Walking through a nanobody design against a DUF6881 domain-containing protein

The target is a DUF6881 domain-containing protein from Pelagibius.

Target sequence: MTRTYLACLWHHEHPDEPVELYSELDSKRWELRKVEVYRKGHGDVAGPGVQTGDTRLGEAPCPPLEEIAATPELEPRVITKEEFEAVWRRYATSQ

Starting nanobody: QVQLQESGGGLVQPGGSLRLSCAASGTLVDRFGMGWYRQAPGKERELVASIYSWIGTSYAESVEGRFTISRDNVKNTLYLQMNSLKPEDTAMYYCRDERTQSWGQGTQVTVSS

The two are predicted to dock like this:
């Protein structure tokens, strides 16, 4: 199964919303794993058998990169599996 | 052709509540993202709340805890529940389809005693 990994900066001033989002996407662009990183530096995760905080996998397929990038508040980029795994390990083992 | 029609505005006293609706056609409210914006006289249009299908909701700091964005995918309609309204919330409120950057015509909210 082909997988895509996405990082997205979310530009806003709200203290209780994520500022970085990381997604592992399946071939139909459904989220398999997600990390949300907050302004204060903590993060929450969602994936098979794991969920912390209020973070949940998306309820629809992730849109194509160019649609996300057209939104001024969002700054997406494709990342590697290795980049995603590093972020995942950092936050999935934090308590 | 995307068409967005807001309704539910009106005159309300401070501390009151209103629920705005945005009926959509030519787009699906759950496909990408939708937003509520407002513009007071002499000011720039500002984002109030947004909802993105793979992210969730976000709110301007000035409305956090008082306003709630939601949608009904069956009716293809976006909502903004506004509670604890203040005079500074007085503005024309617009919905926007974030995928196409299409705007509705707006609905006036006036908070005054």
């Amino acid at each position: 199964m082909t997988r895509t990994y996405l990082a997205c900066l979310w530009h806003h001033e709200h203290p209780d919303e994520p500022v970085e989002l990381y997604s592992e996407l399946d071939s139909k662009r459904w989220e398999l794993r997600k990390v949300e990183v907050y302004r204060k530096g903590h993060g929450d995760v969602a994936g098979p058998g794991v969920q912390t905080g209020d973070t949940r996998l998306g309820e629809a397929p992730c849109p194509p990169l160019e649609e996300i990038a057209a939104t001024p508040e969002l700054e997406p980029r494709v990342i590697t599996k290795e980049e995603f795994e590093a972020v995942w390990r950092r936050y999935a083992t934090s308590q | 052709q995307v068409q967005l029609q807001e309704s539910g505005g009106g005159l309300v006293q401070p501390g009151g509540s209103l629920r705005l609706s945005c009926a959509a056609s030519g787009t699906l409210v759950d496909r990408f993202g939708m937003g509520w914006y407002r513009q007071a006289p002499g000011k720039e249009r500002e984002l109030v709340a947004s909802i993105y299908s793979w992210i969730g909701t976000s709110y301007a700091e000035s409305v956090e805890g008082r306003f709630t964005i939601s949608r009904d995918n069956v009716k293809n309609t976006l909502y903004l529940q506004m509670n604890s309204l203040k005079p500074e919330d007085t503005a024309m409120y617009y919905c926007r389809d974030e995928r196409t950057q299409s705007w509705g015509q707006g609905t006036q909210v006036t908070v005054s005693s």

Both the structures and the verdicts below come from a structure prediction model's view of the interface, and nothing here was measured in a lab. Residues are numbered sequentially along each chain as shown, not by an antibody numbering scheme.

The first candidate combined four changes to the starting nanobody: G56→R, S58→P and Y59→R in the second binding loop (CDR2), and R99→Q in the third (CDR3). Binding affinity following these changes was predicted to turn out higher, so the candidate became the running best. The model had not settled on a placement for the starting design, so there are no earlier contacts to compare. In the new model, the binder's R56 formed salt bridges with the target's E17 and E36 and a hydrogen bond with Y38. P58 lay against E59, and Q99 hydrogen-bonded to E67, while R59 held no lasting contact. A positive side chain facing two acids is a sensible match, but the four changes came together, so none can be credited alone.

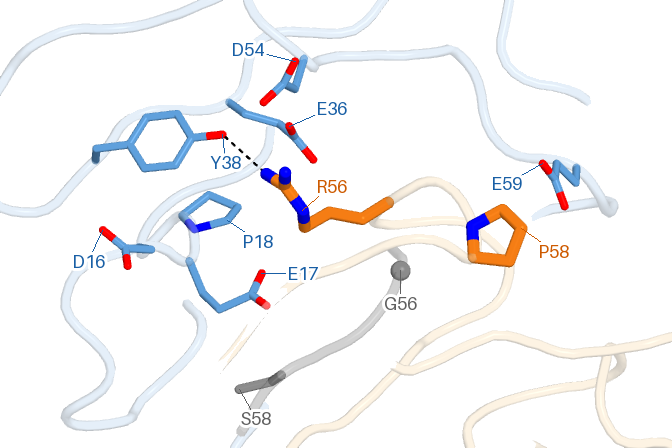
Close-up of G56→R and S58→P, with the old side chains in gray, the new ones in orange and target residues including E17, E36, Y38 and E59 in blue. Only one of the repeated predictions is pictured each time, with dashes for its possible hydrogen bonds; the text follows the consensus of the predictions, so the two can differ.

The next candidate carried D30→Y in the first binding loop (CDR1), Y52→R in CDR2, and Q99→L and Q101→S in CDR3. Together they probably impaired binding badly, according to the model, and the running best stayed as it was. In that design, Y52 packed against the target's W10 and L74 and hydrogen-bonded to E73. Q99 bonded to E67, Q101 made only slight contact with A70 and P72, and D30 had no steady partner. The model gave no reliable placement for the variant. One likely factor is that arginine at 52 gave up an aromatic ring that had rested on nonpolar residues, though the set cannot be untangled.

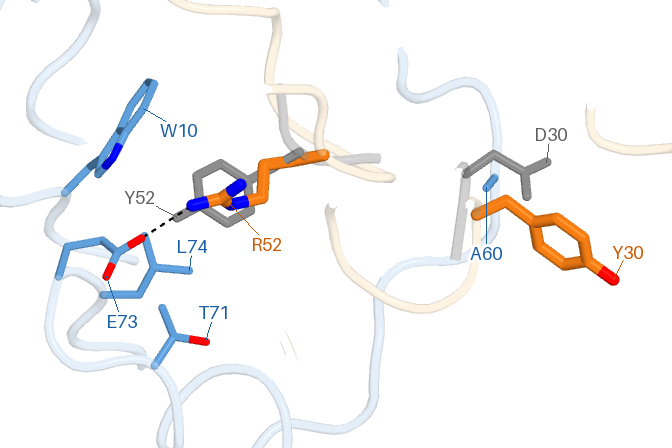
Close-up of Y52→R and D30→Y, with target residues W10, E73 and L74 among those drawn.

Four neighboring CDR2 residues were then altered at once: W54→N, R56→N, T57→Q and P58→R. With these changes, the binder was expected to bind far less tightly, and they were not carried forward. W54 had been packed among the target's C62, P63, I68 and L74, with its backbone hydrogen-bonded to K34. R56 had its salt bridges to E17 and E36, T57 touched the target's own R56, and P58 touched E59. No dependable pose emerged for the variant. Asparagine is small and polar, so it probably suited the nonpolar surroundings of position 54 poorly, but the other three changes may have contributed.

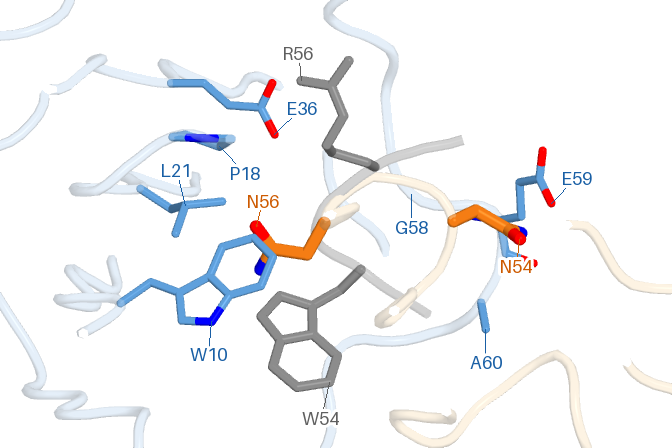
Close-up of W54→N and R56→N, the variant laid onto the earlier design's pose, with target residues L21, E36 and E59 among those drawn.

Another candidate made a single CDR2 change, P58→Y. Engineered into the running best, the mutation was predicted to loosen binding to the target, and P58 was kept. The proline had rested against the target's E59, and the model could not place the tyrosine variant with confidence. Tyrosine is much bulkier than proline, so a lack of room is a plausible explanation, though the contacts do not prove it.

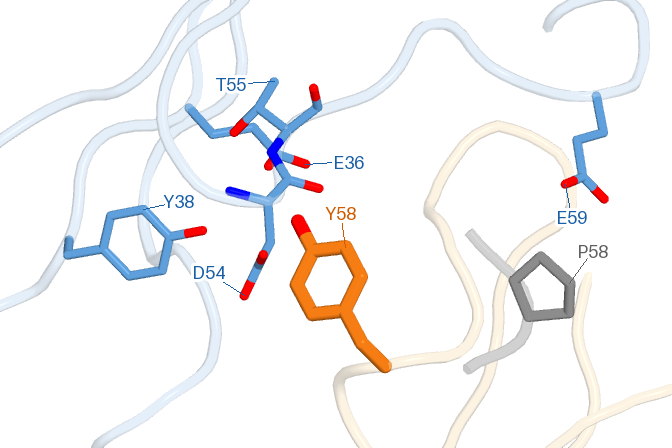
Close-up of P58→Y, the variant laid onto the earlier design's pose, with target residues E36, Y38 and E59 among those drawn.

Attention moved to CDR1 with F32→S. Binding affinity following this change was predicted to turn out lower, and the running best kept its phenylalanine. F32 had nestled against the target's P63, E67, I68, T71 and L74, a largely nonpolar stretch. Serine is small and polar and offers little to such a surface, which probably explains the loss. The model found no trustworthy pose for the variant.

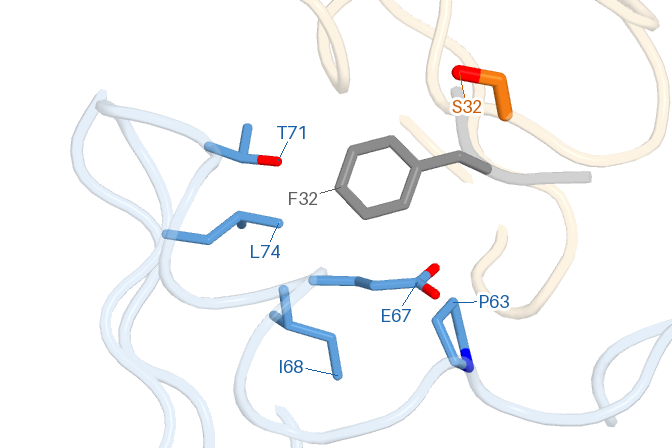
Close-up of F32→S, with target residues P63, E67, I68, T71 and L74.

The same position was tried with a larger aromatic ring, F32→W. This change probably impaired binding, in the model's view, and it was set aside. The starting contacts were the same five target residues, P63, E67, I68, T71 and L74. Tryptophan is also aromatic and mostly nonpolar, so polarity is not an obvious culprit. Its extra size may have been hard to accommodate, but with no firm pose for the variant that remains a guess.

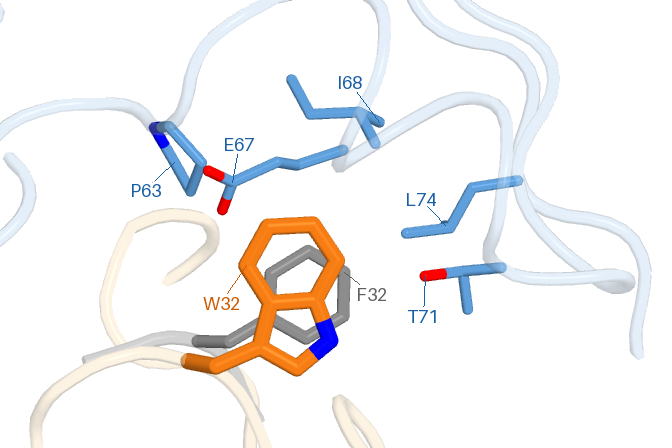
Close-up of F32→W, with target residues P63, E67, I68, T71 and L74.

A second cluster in CDR2 followed: W54→R, I55→R, R56→K and P58→H. With these changes, the binder was expected to bind far less tightly, so the running best was unchanged. Besides the contacts of W54, R56 and P58 already described, this set disturbed I55, which packed against the target's L21 and hydrogen-bonded to K34 through its backbone. The variant had no reliable pose. Placing two positive charges where nonpolar side chains had met nonpolar target residues was probably costly, although the separate contributions are unknown.

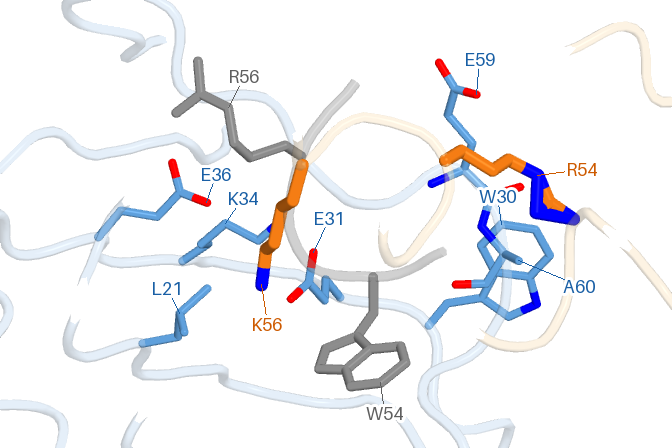
Close-up of W54→R and R56→K, the variant laid onto the earlier design's pose, with target residues L21, K34 and E36 among those drawn.

Position 32 came up again with F32→R. Engineered into the running best, the mutation was predicted to loosen binding to the target greatly, and it was dropped. Arginine could in principle attract the nearby E67, but it would also bring a charge to a site bordered by the target's P63, I68 and L74. The cost of burying that charge probably outweighed any attraction. Again, the model could not settle the variant's placement.

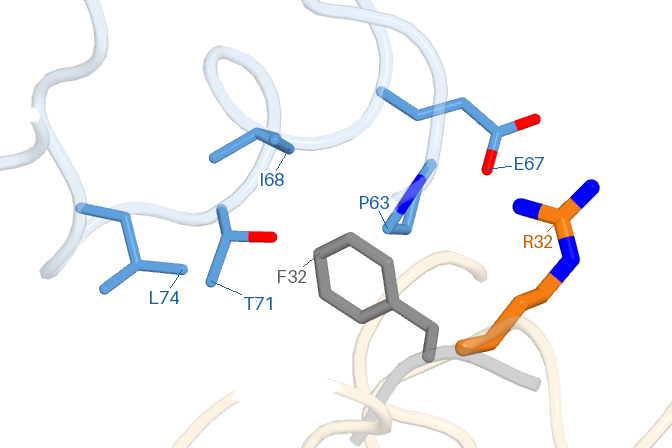
Close-up of F32→R, with target residues P63, E67, I68, T71 and L74.

A single change then isolated one member of the first group, R56→G. Binding affinity following this change was predicted to be about unchanged, and the running best kept its arginine. The salt bridges to the target's E17 and E36 and the hydrogen bond to Y38 all disappeared, leaving G56 with only a faint contact to K34. Perhaps the energy gained from those charged contacts was largely offset by the cost of stripping water from the charges. Either way, an eye-catching salt bridge was not shown to matter much here.

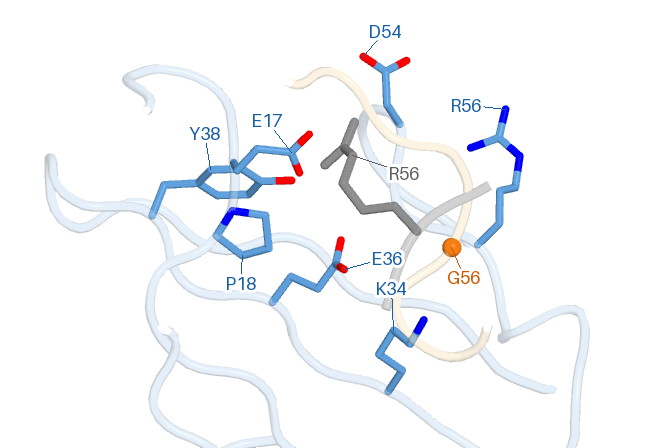
Close-up of R56→G, with target residues E17, K34, E36 and Y38 among those drawn.

The CDR2 tryptophan was tested alone with W54→Y. This change probably impaired binding severely, by the model's estimate, and W54 stayed. Tyrosine is still aromatic, but it is smaller and carries a polar hydroxyl. It may therefore have filled the space beside the target's C62, P63, I68 and L74 less well. No confident placement was available to check this.

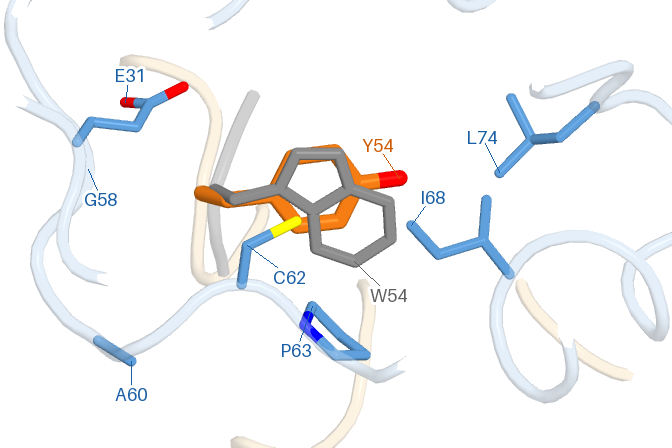
Close-up of W54→Y, with target residues C62, P63, I68 and L74 among those drawn.

The following candidate combined R31→A in CDR1 with I55→P, R56→G and P58→S in CDR2. With these changes, the binder was expected to bind far less tightly, and none was adopted. R31 had formed a salt bridge with the target's E67, which uncharged alanine cannot replace. I55 lost its place beside L21, and P58 its place beside E59. R56→G had made little difference by itself, so the damage more likely lay in the other changes or in the combination. The variant's pose was too uncertain to say more.

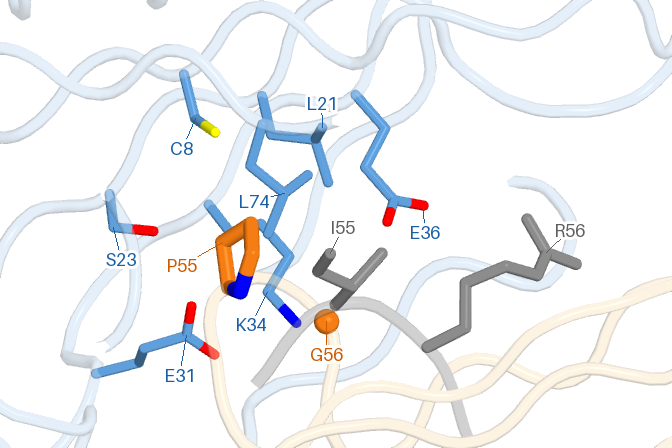
Close-up of I55→P and R56→G, with target residues L21, K34 and E36 among those drawn.

Returning to position 32, the change F32→Y added just a hydroxyl to the ring. Engineered into the running best, the mutation was predicted to roughly preserve binding to the target, and F32 was retained. Here the model did give a clear pose. Y32 still packed against the target's P63 and E67, and its side chain gained hydrogen bonds to the backbone of E67 and to T71, while contacts with I68 and L74 were lost. Nearby, the binder's Y52 picked up T71 and L47 let go of H14. The new polar contacts probably compensated for the lost nonpolar ones.

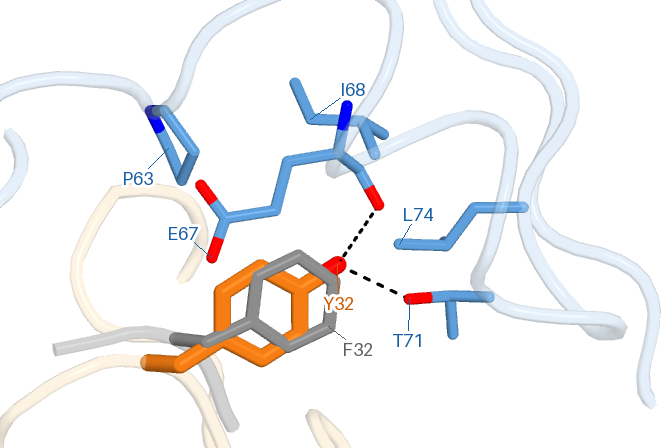
Close-up of F32→Y, with target residues P63, E67, I68, T71 and L74.

Another single CDR2 change was I55→Y. Binding affinity following this change was predicted to turn out lower, so the isoleucine remained. I55 had packed against the target's L21, with its backbone hydrogen-bonded to K34. Tyrosine is larger and more polar, and it probably fitted less comfortably beside L21, though the variant had no settled pose to confirm it.

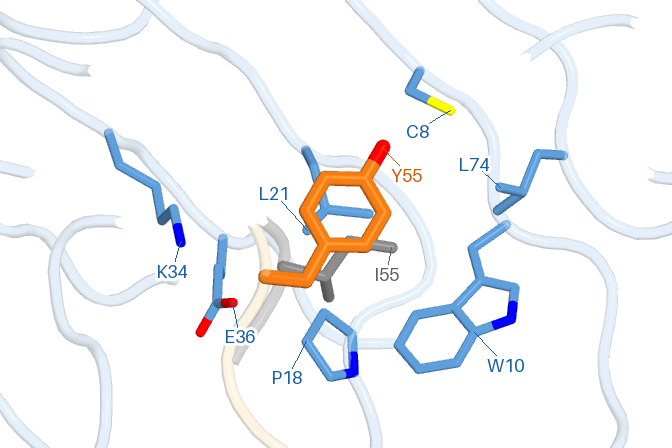
Close-up of I55→Y, with target residues W10, L21, K34 and L74 among those drawn.

The change F32→L replaced the ring with a branched nonpolar chain. It probably impaired binding, according to the prediction, and was not kept. Leucine is as greasy as the site seems to ask for, so its polarity does not explain the result. Loss of the flat aromatic surface against the target's P63 and its neighbors may have played a part, but the model offered no firm pose and the contacts leave the matter open.

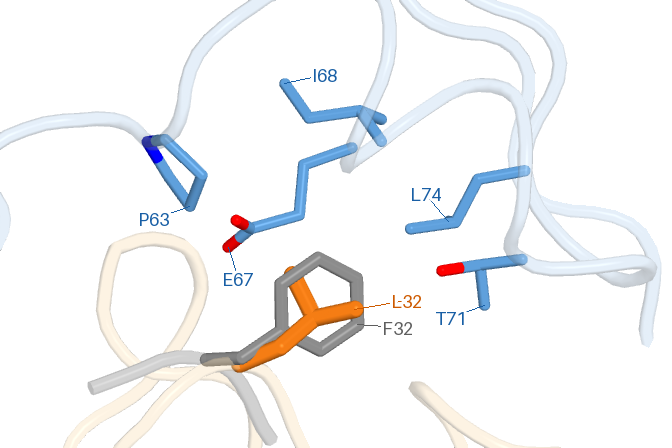
Close-up of F32→L, with target residues P63, E67, I68, T71 and L74.

Four changes were next made together: R31→K in CDR1, with Y52→V, S53→Y and I55→L in CDR2. With them, the binder was expected to bind less tightly, and the running best stood. K31 kept the positive charge opposite the target's E67, and L55 kept a nonpolar side chain near L21. V52, however, had neither the ring that had packed on W10 and L74 nor a side chain able to hydrogen-bond to E73. That is a reasonable suspect, but the bulky Y53 could equally have contributed.

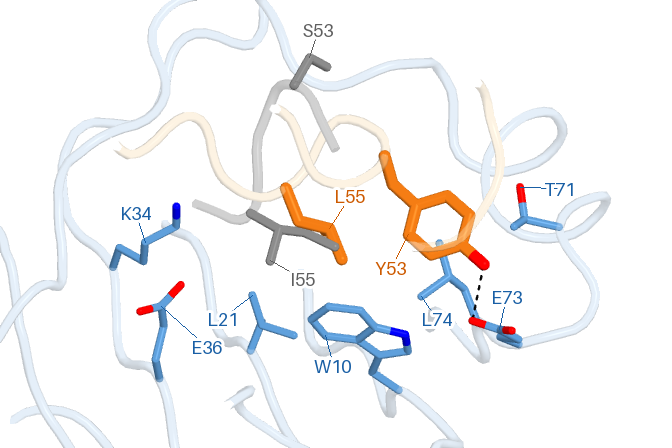
Close-up of I55→L and S53→Y, with target residues W10, L21, E73 and L74 among those drawn.

One of those positions was then changed alone, S53→K. Engineered into the running best, the mutation was predicted to loosen binding to the target greatly, and S53 was kept. The serine's recorded contact was a hydrogen bond between its backbone and that of the target's E59. Lysine has the same backbone, so the contact list does not explain the size of the drop. A long, charged side chain may simply have been hard to fit there.

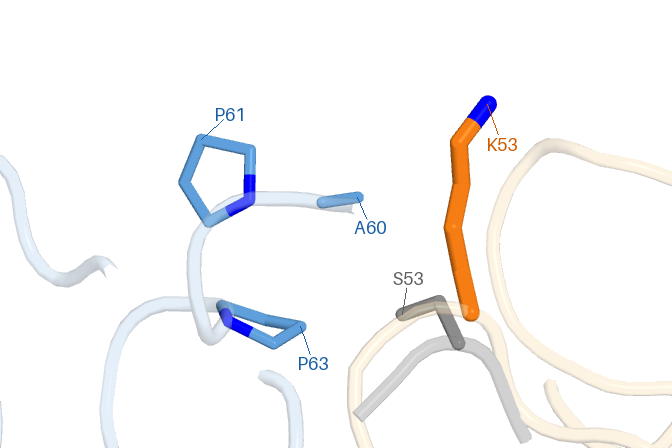
Close-up of S53→K, with target residues A60, P61 and P63.

In CDR3, the change E98→F exchanged an acid for an aromatic ring. Binding affinity following this change was predicted to turn out higher, and F98 entered the running best. The old glutamate had sat close to the target's E73, where two negative charges repel. The phenylalanine packed against T71 and P72 instead. Around it, the binder's S50 gained a hydrogen bond to E73 and Y52 gained contacts with T71 and E73, while L47 lost H14. Removing the repulsion and adding nonpolar contact both probably helped.

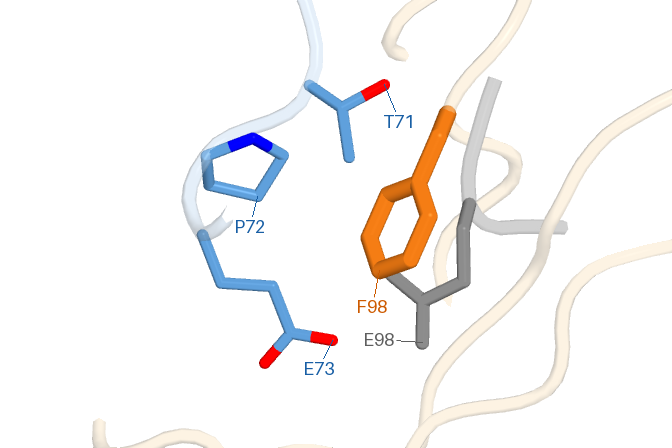
Close-up of E98→F, with target residues T71, P72 and E73.

With F98 in place, position 32 was revisited through F32→V. This change probably improved binding by a large margin, in the model's judgment, and V32 joined the running best. F32 had been touching the target's P63, E67 and I68; the smaller V32 kept P63 and E67 but lost I68, and T57 lost its contact with E17. Fewer contacts would not suggest so large a gain, so the contact list does not explain it. Valine's compact, nonpolar shape may have suited the rearranged site.

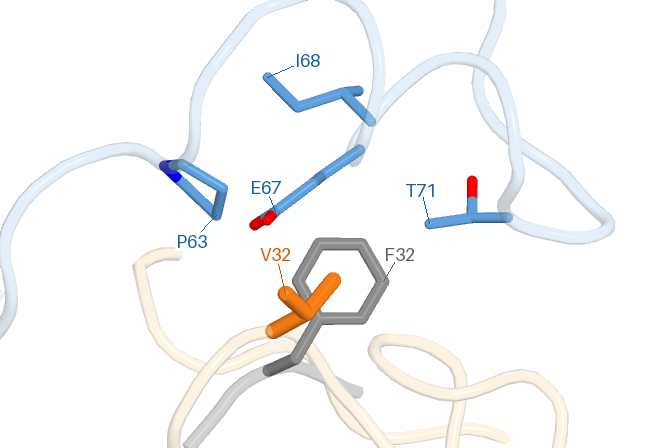
Close-up of F32→V, with target residues P63, E67, I68 and T71.

This candidate, carrying the first four changes plus E98→F and F32→V, was the overall best, predicted to bind far better than the starting nanobody.

Final design: QVQLQESGGGLVQPGGSLRLSCAASGTLVDRVGMGWYRQAPGKERELVASIYSWIRTPRAESVEGRFTISRDNVKNTLYLQMNSLKPEDTAMYYCRDFQTQSWGQGTQVTVSS

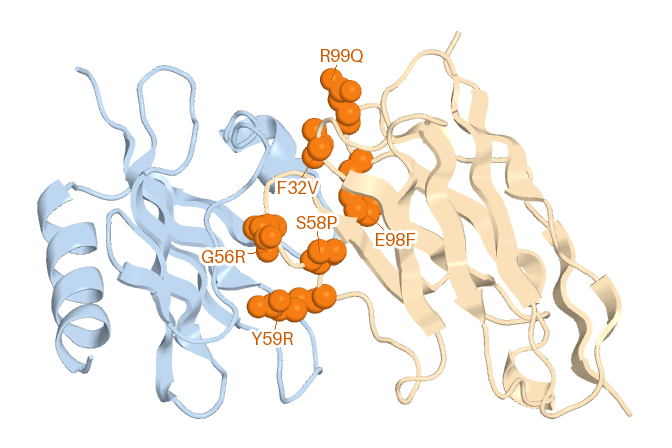
The whole final complex, with the target in pale blue, the binder in pale orange and the side chains that differ from the start as orange spheres.

What the predictions favor is a binder that covers the target's nonpolar patch and answers the acids around it. In CDR2, W54 sits against C62, P63, I68 and L74, and even tyrosine was predicted to be a poor substitute. I55 serves W10, L21 and L74 and seems to want a modest nonpolar side chain; tyrosine did worse there, while arginine, proline and leucine were tried only within groups. Y52 pairs an aromatic surface with a hydrogen bond to E73, though its replacements were also never tested alone.

Position 32 needs the most care. Serine, tryptophan, arginine and leucine all fared worse, tyrosine was about equal, and valine did far better, but only valine was tested with F98 present. Compact and nonpolar is a fair starting point there, not a rule. At 98, an aromatic ring beside T71 and P72 was favored over an acid facing E73.

For the acids, R31 pairs with E67 and S50 with E73, though neither residue was tested by itself. R56 looks optional: glycine did about as well, and in the final model the arginine lies against the target's own R56 rather than bridging E17 and E36. Finally, the predictions advise against a lysine at 53 or a bulky tyrosine at 58, and give good reason to be wary of placing charge in the nonpolar patch.